# Binding a Lysine-Rich Helical Face: CopZ and a Helical Minibinder

## The chemical problem

The target is the copper chaperone CopZ from Ornithinibacillus, a small protein that carries copper ions inside cells.

Target sequence: MEQTISLEIKGMHCPNCPAKIERSLTKLDGVSKVEVYYEEENGFVTFDPSKVDVVHIINRISKLGFDATTKVTNQA

The site mixes two chemistries. Lys20, Arg23, Lys27, Arg60 and Lys63 carry positive charge, while Ala19, Leu64 and Phe66 offer nonpolar surface and Asn16 adds a polar edge. How should a binder divide its side chains between charge and grease?

The starting binder is an 89-residue helical minibinder.

Starting binder sequence: SSMREVVERIFREAYEKYKGQLGSFEGAKRMFKEAFLRGLRLYREPSRVWDHVDRAAREVLGERGYRAAEKAMIDAFVDAVLEVMDEDD

Folding the sequences together gives this model.
């Protein structure tokens, strides 16, 4: 069963940055869809939690030189 | 002494080595990957190494050549980062 998470992504200072992240995460087994938005400084990743978790996704983004955090907010 | 000067020289050396192969995705990728691997091994700063290779590539290849090679450059960068920055840990 696939999940989609929302990320804040800091450090994207060029128009190519979304493509770097998308290419890197697509190589990660279990990731099926990646959307990264330069101007909004965010992204959405759809993945199979039996194959990959949020920590793997964040670490992959960090290795490219960006900083990603989940947008899990305090909601009811 | 600057990272910019070193990384730009690294790219120009890769360009001279691979310039006859730039008509294919794989040839362009080999050129960029060599430049990124060398730069990342010297300077563990992916964003800055990218910026210096990107600037040199725009100068050397021109706008049209750069755009034709851009996908190969992104793919090479991702591969090089994973090879260098992932390795130990």
């Amino acid at each position: 069963m696939e999940q989609t998470i929302s990320l804040e992504i800091k450090g994207m200072h060029c128009p190519n940055c979304p493509a770097k992240i998308e290419r890197s995460l697509t190589k990660l087994d279990g990731v099926s869809k990646v959307e990264v938005y330069y101007e909004e400084e965010n992204g959405f990743v759809t993945f199979d939690p039996s194959k990959v978790d949020v920590v793997h996704i964040i670490n992959r983004i960090s290795k490219l030189g960006f900083d990603a955090t989940t947008k899990v907010t305090n909601q009811a | 002494s600057s990272m910019r000067e070193v990384v730009e020289r690294i790219f120009r050396e890769a360009y001279e080595k691979y310039k006859g192969q730039l008509g294919s995705f794989e040839g362009a990728k080999r050129m960029f990957k060599e430049a990124f691997l060398r730069g990342l091994r010297l300077y563990r700063e992916p964003s800055r190494v990218w910026d210096h290779v990107d600037r040199a590539a725009r100068e050397v290849l021109g706008e049209r050549g750069y755009r034709a090679a851009e996908k190969a450059m992104i793919d090479a960068f991702v591969d090089a980062v994973l090879e260098v920055m992932d390795e130990d840990d």

Its third and fourth helices face the target. Pro46 and Trp50 come from helix 3; Glu70, Ile74, Asp75, Phe77, Val78, Asp79, Val81, Leu82 and Asp86 come from helix 4. Structures and verdicts alike are computed, not measured: each rests on how a structure prediction model rates the interface. Each mutant is compared with the running best, which changes only when a mutant is predicted to beat it.

## Gly39Ala with Ile74Thr

Problem: True or false: relative to the running best, Gly39Ala plus Ile74Thr would favor binding to the target. Gly39, in helix 2, has no steady target contact. Ile74, in helix 4, lies against target Ala19, Lys20 and Arg23.

Solution: False; the pair is predicted to disfavor binding, and the running best stays. Thr74 keeps Ala19 and Lys20 but loses Arg23, and Ala39 still touches nothing. Asp79 gains a salt bridge with Arg23, Asp75 loses its own with Lys27, and the binder's Lys29 now sits near Arg23, like charge facing like. A likely factor is that threonine is more polar and offers less nonpolar surface, though the mutations were not separated.

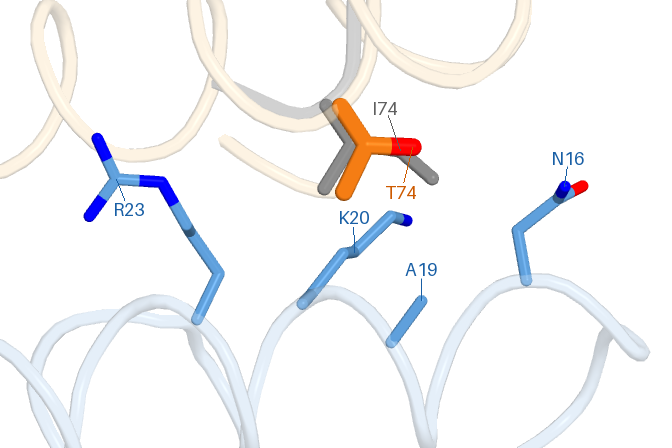
Ile74Thr, with the old side chain in gray, the new one in orange and target residues Asn16, Ala19, Lys20 and Arg23 in blue. Here and below, any dashes link polar atoms that lie close in one sampled model; some don't hold up in repeat predictions, and the text doesn't count them.

## Pro46Gly with Asp75Glu

Problem: Is the binder with Pro46Gly and Asp75Glu weaker or stronger? Pro46, in helix 3, rests on target Leu64. Asp75, in helix 4, forms a salt bridge with target Lys27.

Solution: Much weaker, by prediction, so the running best is unchanged. The model cannot place this mutant reliably, so its new contacts cannot be read. Glycine has no side chain to cover Leu64, which may contribute; glutamate keeps the charge but is longer. The pair leaves their shares unknown.

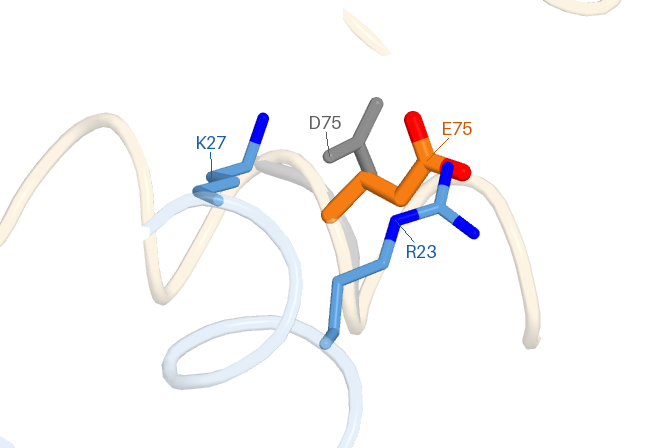
Asp75Glu, laid onto the earlier design's pose, with target residues Arg23 and Lys27.

## Lys29Glu with Lys71Asp

Problem: Tell me plainly whether Lys29Glu plus Lys71Asp helps or harms the binder's binding. Lys29 is in helix 2 and Lys71 in helix 4; neither has a steady target contact.

Solution: Helps, according to the prediction, and this mutant becomes the running best. Neither new residue gains a steady contact, and Asp75 even loses its salt bridge with Lys27, so the contacts do not explain the gain. One inference is that trading positive charge for negative suits a positively charged target surface, but the pair does not show which mutation matters.

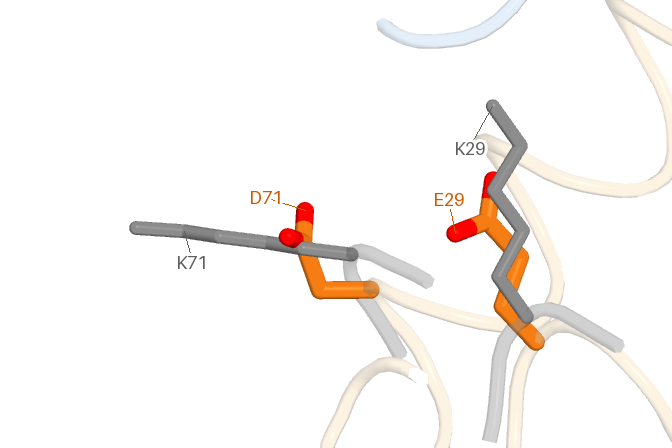
Lys71Asp and Lys29Glu, with no target residue close enough to be drawn.

## Val78Ile

Problem: True or false: relative to the running best, Val78Ile would favor binding to the target. Val78, in helix 4, nestles against target Lys20, Arg23, Ser24 and Lys27.

Solution: False; it is predicted to disfavor binding, and the running best carries on. Ile78 touches the same four residues, so the contact list does not account for the loss. Isoleucine is slightly larger, and perhaps this spot has little room to spare.

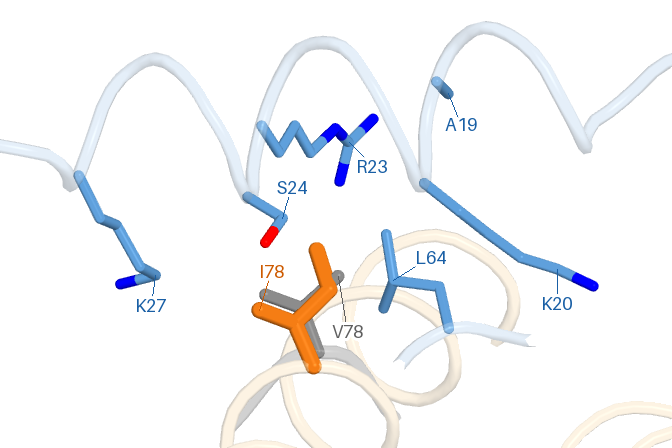
Val78Ile, with target residues Ala19, Lys20, Arg23, Ser24, Lys27 and Leu64.

## Pro46Gly with Asp79Glu

Problem: Is the binder with Pro46Gly and Asp79Glu weaker or stronger? Pro46 covers target Leu64, and Asp79, in helix 4, holds a salt bridge with target Lys27.

Solution: Much weaker, the model predicts; the running best is kept. Gly46 only grazes Lys63 and Leu64, and Glu79 has no steady contact, so the bridge to Lys27 is gone. Ser47 gains contact with target Gly65, and Ile74 with Asn16. Lost nonpolar cover and a lost salt bridge are both plausible causes, and this mutant cannot divide the blame.

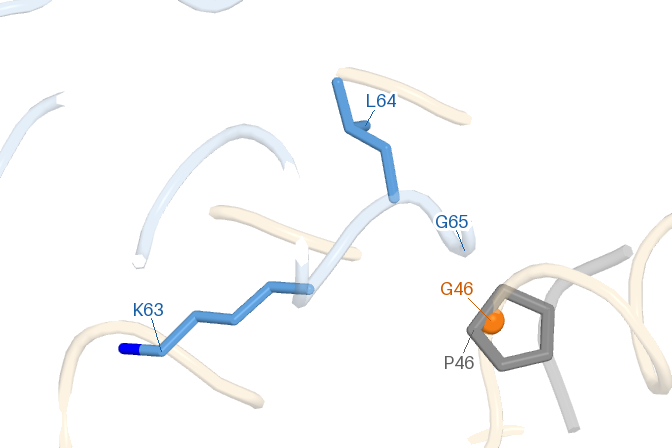
Pro46Gly, with target residues Lys63, Leu64 and Gly65.

## Val78Gly with Val81Ala

Problem: Tell me plainly whether Val78Gly plus Val81Ala helps or harms the binder's binding. Val78 covers target Lys20, Arg23, Ser24 and Lys27; Val81, one helical turn on, covers target Lys63 and Leu64.

Solution: Harms, and severely, by prediction. The running best stands. Neither Gly78 nor Ala81 keeps a steady target contact. The likely reason is size: both replacements are too small to fill the space the valines occupied.

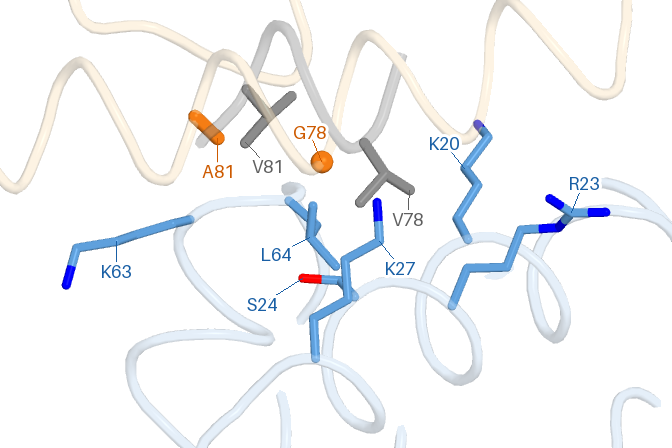
Val78Gly and Val81Ala, with target residues Lys20, Arg23, Ser24, Lys27, Lys63 and Leu64.

## Pro46Val with Asp79Trp

Problem: True or false: relative to the running best, Pro46Val plus Asp79Trp would favor binding to the target. Pro46 sits on target Leu64, and Asp79 pairs with target Lys27.

Solution: False; the pair is predicted to disfavor binding strongly, and the running best remains. The mutant has no trustworthy placement, so its contacts are unknown. Tryptophan cannot supply the negative charge that met Lys27, which may be part of the cause. Valine is nonpolar, as proline is, so its share is harder to guess.

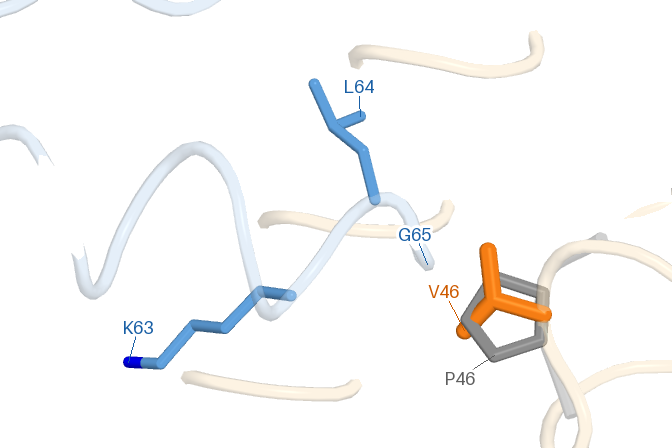
Pro46Val, laid onto the earlier design's pose, with target residues Lys63, Leu64 and Gly65.

## Trp50Ser with Glu70Phe

Problem: Is the binder with Trp50Ser and Glu70Phe weaker or stronger? Trp50, in helix 3, lies on target Asn16 and Lys20. Glu70, in helix 4, hydrogen-bonds to target Asn16.

Solution: Weaker, by prediction, and not carried forward. Ser50 makes a hydrogen bond to Lys20, while Phe70 packs against Asn16 and Ala19. Asp54 and Tyr66 each gain a hydrogen bond to Asn16, but Met85 loses Lys63. The pair moves the large aromatic group rather than simply deleting it; losing the broad surface of Trp50 may cost more than the new contacts return.

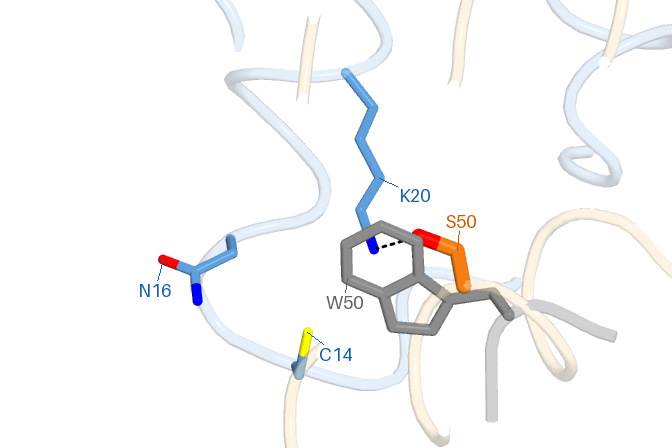
Trp50Ser, with target residues Cys14, Asn16 and Lys20.

## Ser47Gln

Problem: Tell me plainly whether Ser47Gln helps or harms the binder's binding. Ser47, in helix 3, just brushes target Leu64 and Gly65.

Solution: Helps, the model predicts, and the mutant becomes the running best. Gln47 hydrogen-bonds to Lys20 and to the backbone of Leu64, and it packs against Phe66. The likely reason is that glutamine is longer than serine yet still polar, so it reaches partners that serine cannot.

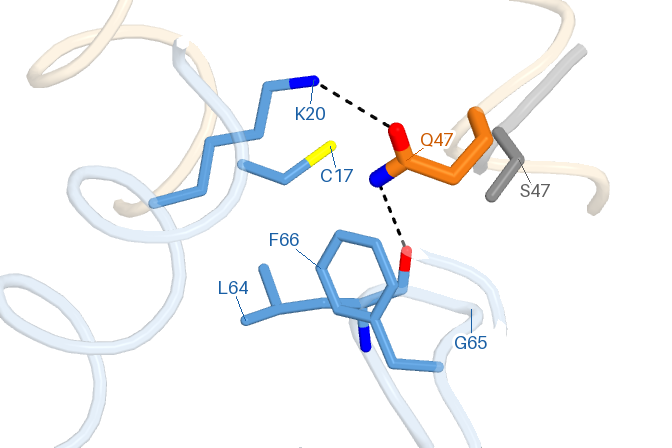
Ser47Gln, with target residues Cys17, Lys20, Leu64, Gly65 and Phe66.

## Phe77Tyr with Val81Thr

Problem: True or false: relative to the running best, Phe77Tyr plus Val81Thr would favor binding to the target. Phe77, in helix 4, touches target Lys20 and Leu64; Val81 covers Lys63 and Leu64.

Solution: False; it is predicted to disfavor binding by a wide margin, leaving the running best in place. Tyr77 keeps both contacts and adds a hydrogen bond to the backbone of Leu64, but Thr81 only skims Lys63 and Leu64. Gln47 swaps its bonds to Lys20 and the Leu64 backbone for bonds to the backbones of Gly11 and Gly65. Threonine's added polarity may suit the nonpolar spot at 81 poorly, though the mutations are not isolated.

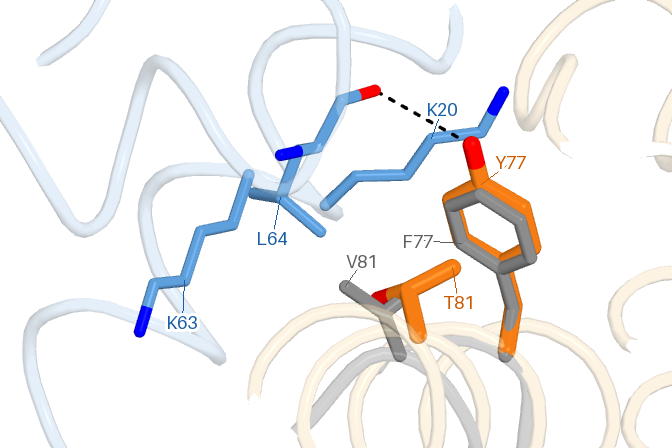
Phe77Tyr and Val81Thr, with target residues Lys20, Lys63 and Leu64.

## Pro46Thr with Leu82Met

Problem: Is the binder with Pro46Thr and Leu82Met weaker or stronger? Pro46 rests on target Leu64, and Leu82, in helix 4, rests on target Arg60.

Solution: Much weaker, by prediction; the running best holds. Thr46 still meets Leu64 and Met82 still meets Arg60. Elsewhere, Trp50 loses Asn16 and Asp86 loses its packing against Lys63. These changes look modest beside so large a predicted drop, and the contacts do not fully explain it.

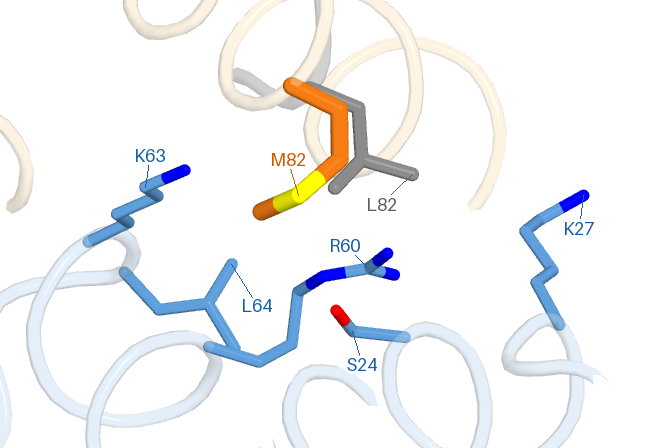
Leu82Met, with target residues Ser24, Lys27, Arg60, Lys63 and Leu64.

## Val78Asp

Problem: Tell me plainly whether Val78Asp helps or harms the binder's binding. Val78 covers target Lys20, Arg23, Ser24 and Lys27, three of them positively charged.

Solution: Harms, with a large predicted loss, so the running best continues. Asp78 does find partners: salt bridges with Lys27 and Arg60, a hydrogen bond to Ser24, and packing on Ser24 and Lys27. It gives up Lys20 and Arg23. The inference is that a charged side chain here does not repay the loss of nonpolar packing, even beside lysines and arginines.

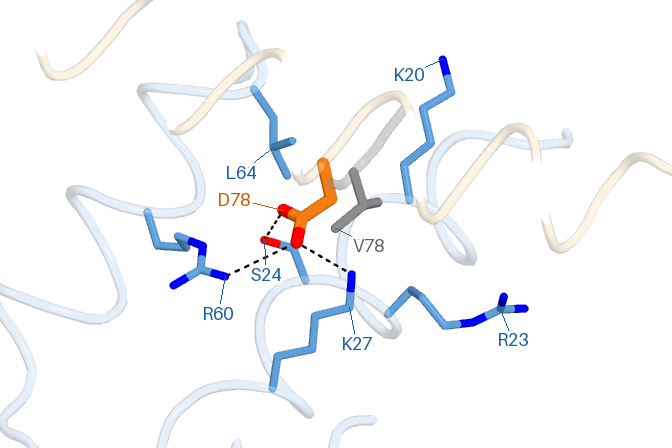
Val78Asp, with target residues Lys20, Arg23, Ser24, Lys27, Arg60 and Leu64.

## Val81Trp

Problem: True or false: relative to the running best, Val81Trp would favor binding to the target. Val81 packs against target Lys63 and Leu64.

Solution: False; the mutation is predicted to disfavor binding strongly, and the running best stays. Trp81 keeps Leu64 and hydrogen-bonds to the backbone of Lys63. Its neighbors suffer: Phe77 loses Leu64, and Asp86 loses both its packing and its salt bridge with Lys63. Tryptophan is probably too bulky for this position.

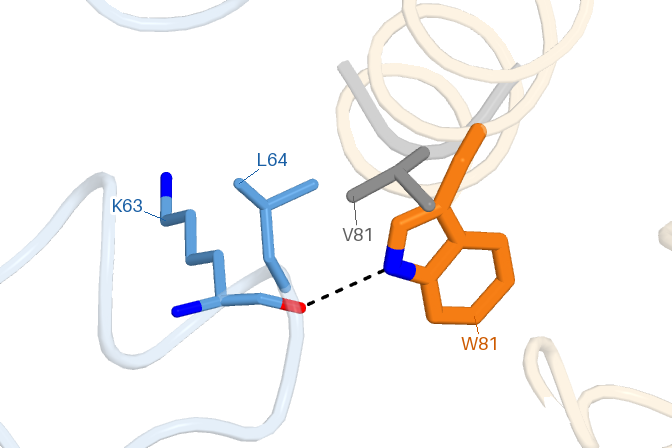
Val81Trp, with target residues Lys63 and Leu64.

## Gln47Phe

Problem: Is the binder with Gln47Phe weaker or stronger? Gln47 hydrogen-bonds to target Lys20 and to the backbone of Leu64, and packs against Phe66.

Solution: Much weaker, the prediction says, and the running best is retained. Phe47 lies on Gly65 and Phe66, but both hydrogen bonds vanish, and Pro46 and Phe77 lose Leu64. Asp75 regains a salt bridge with Lys27. Phenylalanine's side chain cannot hydrogen-bond as glutamine's does, which likely accounts for part of the loss.

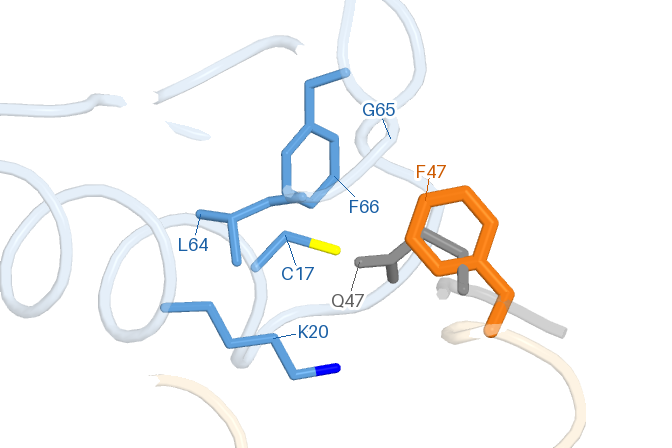
Gln47Phe, with target residues Cys17, Lys20, Leu64, Gly65 and Phe66.

## Phe77Leu

Problem: Tell me plainly whether Phe77Leu helps or harms the binder's binding. Phe77 touches target Lys20 and Leu64.

Solution: Neither, really: predicted binding is about the same, and the running best is not replaced. Leu77 keeps Lys20 and loses Leu64. Leucine is still nonpolar, which may be enough here, and the aromatic ring seems dispensable.

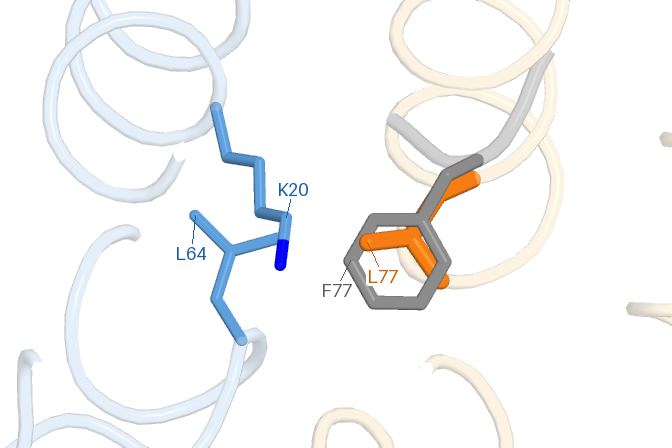
Phe77Leu, with target residues Lys20 and Leu64.

## Pro46Trp with Tyr66Leu

Problem: True or false: relative to the running best, Pro46Trp plus Tyr66Leu would favor binding to the target. Pro46 rests on target Leu64; Tyr66, in helix 4, only brushes target Asn16.

Solution: False; the pair is predicted to disfavor binding greatly, and the running best survives. Trp46 merely grazes Lys63 and Leu64, and Leu66 has no steady contact. Gln47 loses its bond to the Leu64 backbone, Phe77 loses Leu64, and Val81 loses Lys63. Tryptophan's bulk may disturb this neighborhood, but the pair does not isolate it.

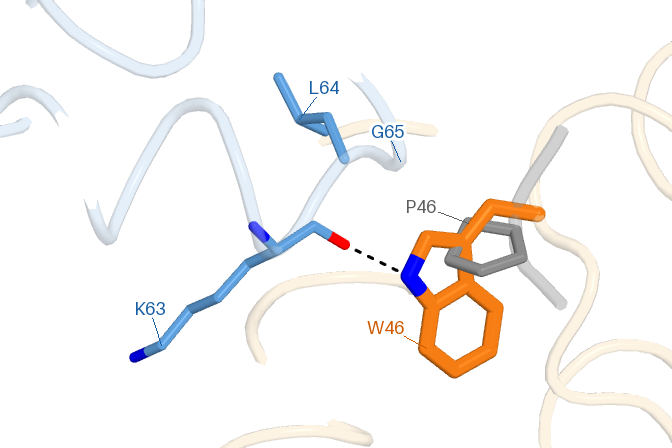
Pro46Trp, with target residues Lys63, Leu64 and Gly65.

## Tyr66Lys

Problem: Is the binder with Tyr66Lys weaker or stronger? Tyr66 has only a marginal touch on target Asn16.

Solution: Neither; predicted binding is about the same, and the running best is kept. Lys66 has no steady target contact. So little was touching at this position that little could be lost.

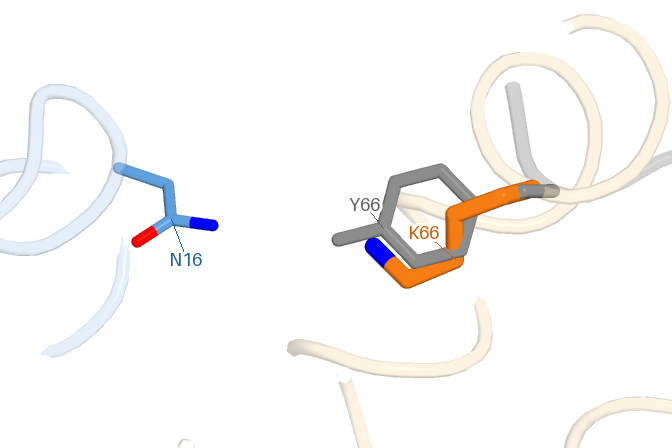
Tyr66Lys, with target residue Asn16.

## Phe25Tyr with Glu29Lys

Problem: Tell me plainly whether Phe25Tyr plus Glu29Lys helps or harms the binder's binding. Both positions are in helix 2, without steady target contacts, and the second mutation restores the starting design's lysine.

Solution: Helps, by prediction, and this mutant is the new running best. Neither Tyr25 nor Lys29 gains a steady target contact, so the contacts offer no explanation, and the pair cannot say which mutation matters.

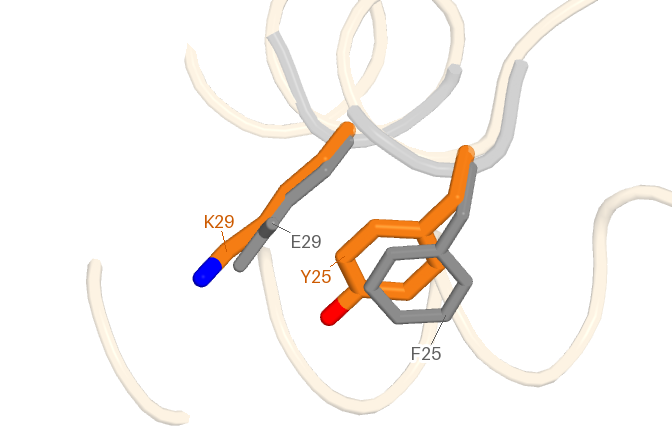
Phe25Tyr and Glu29Lys, with no target residue close enough to be drawn.

## Asp75Phe with Leu82Ala

Problem: True or false: relative to the running best, Asp75Phe plus Leu82Ala would favor binding to the target. Asp75 now forms a salt bridge with target Arg23, and Leu82 covers target Arg60.

Solution: False; it is predicted to disfavor binding by a wide margin, and the running best is unchanged. Phe75 packs on Arg23 without the salt bridge, Ala82 touches nothing steadily, and the backbone of Asp71 loses its hydrogen bond to Arg23. Lost charge at 75 and lost size at 82 are both plausible causes, and they remain unseparated.

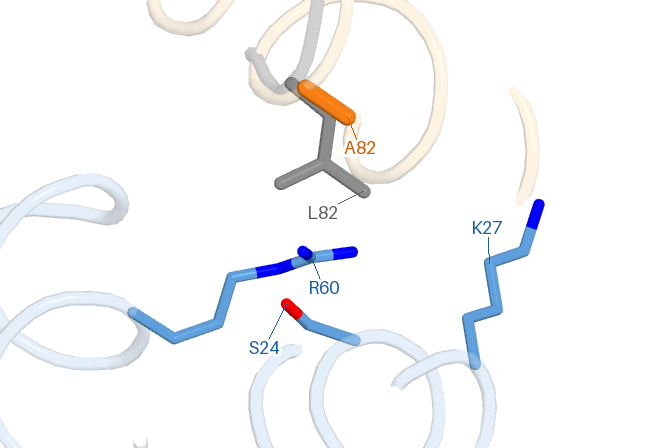
Leu82Ala, with target residues Ser24, Lys27 and Arg60.

## The overall best

The last running best is the overall best, predicted to bind far better than the start. It differs by Phe25Tyr, Ser47Gln and Lys71Asp.

Final binder sequence: SSMREVVERIFREAYEKYKGQLGSYEGAKRMFKEAFLRGLRLYREPQRVWDHVDRAAREVLGERGYRAAEDAMIDAFVDAVLEVMDEDD

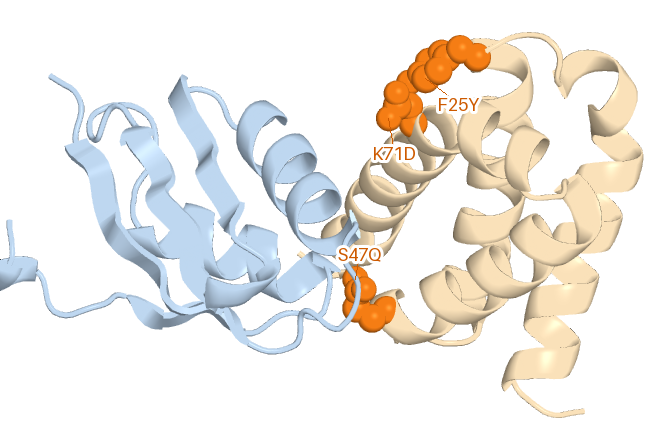
The whole final complex, with the target in pale blue, the binder in pale orange and the side chains that differ from the start as orange spheres.

## What this target wants from a binder

The predictions favor a nonpolar core ringed by acids. Val78 is the clearest case: isoleucine alone is predicted to be worse and aspartate alone far worse, so a nonpolar side chain of valine's size looks best. At 81, tryptophan alone is far worse, and alanine and threonine fare badly in pairs, so valine is again favored.

Position 47 favors a long, polar side chain: glutamine is predicted to beat serine, and phenylalanine falls far behind glutamine. Position 77 accepts leucine in place of phenylalanine.

Proline at 46 is worth keeping, with some doubt: glycine, valine, threonine and tryptophan all came with large predicted losses, but always alongside another mutation. The same caution covers Ile74, Trp50 and Leu82, whose nonpolar contacts were changed only in pairs.

Around this core, Asp71 and Asp75 pair with target Arg23, Asp79 with Lys27, and Asp86 and Asp89 with Lys63. Keeping these acids is sensible, though no mutant tests one alone. Position 66 tolerates lysine, and position 29 appears as either charge in predicted improvements, so neither gives a firm rule.

What to avoid is charge in the nonpolar core, bulk at 81, and trading glutamine's hydrogen bonds at 47 for an aromatic ring.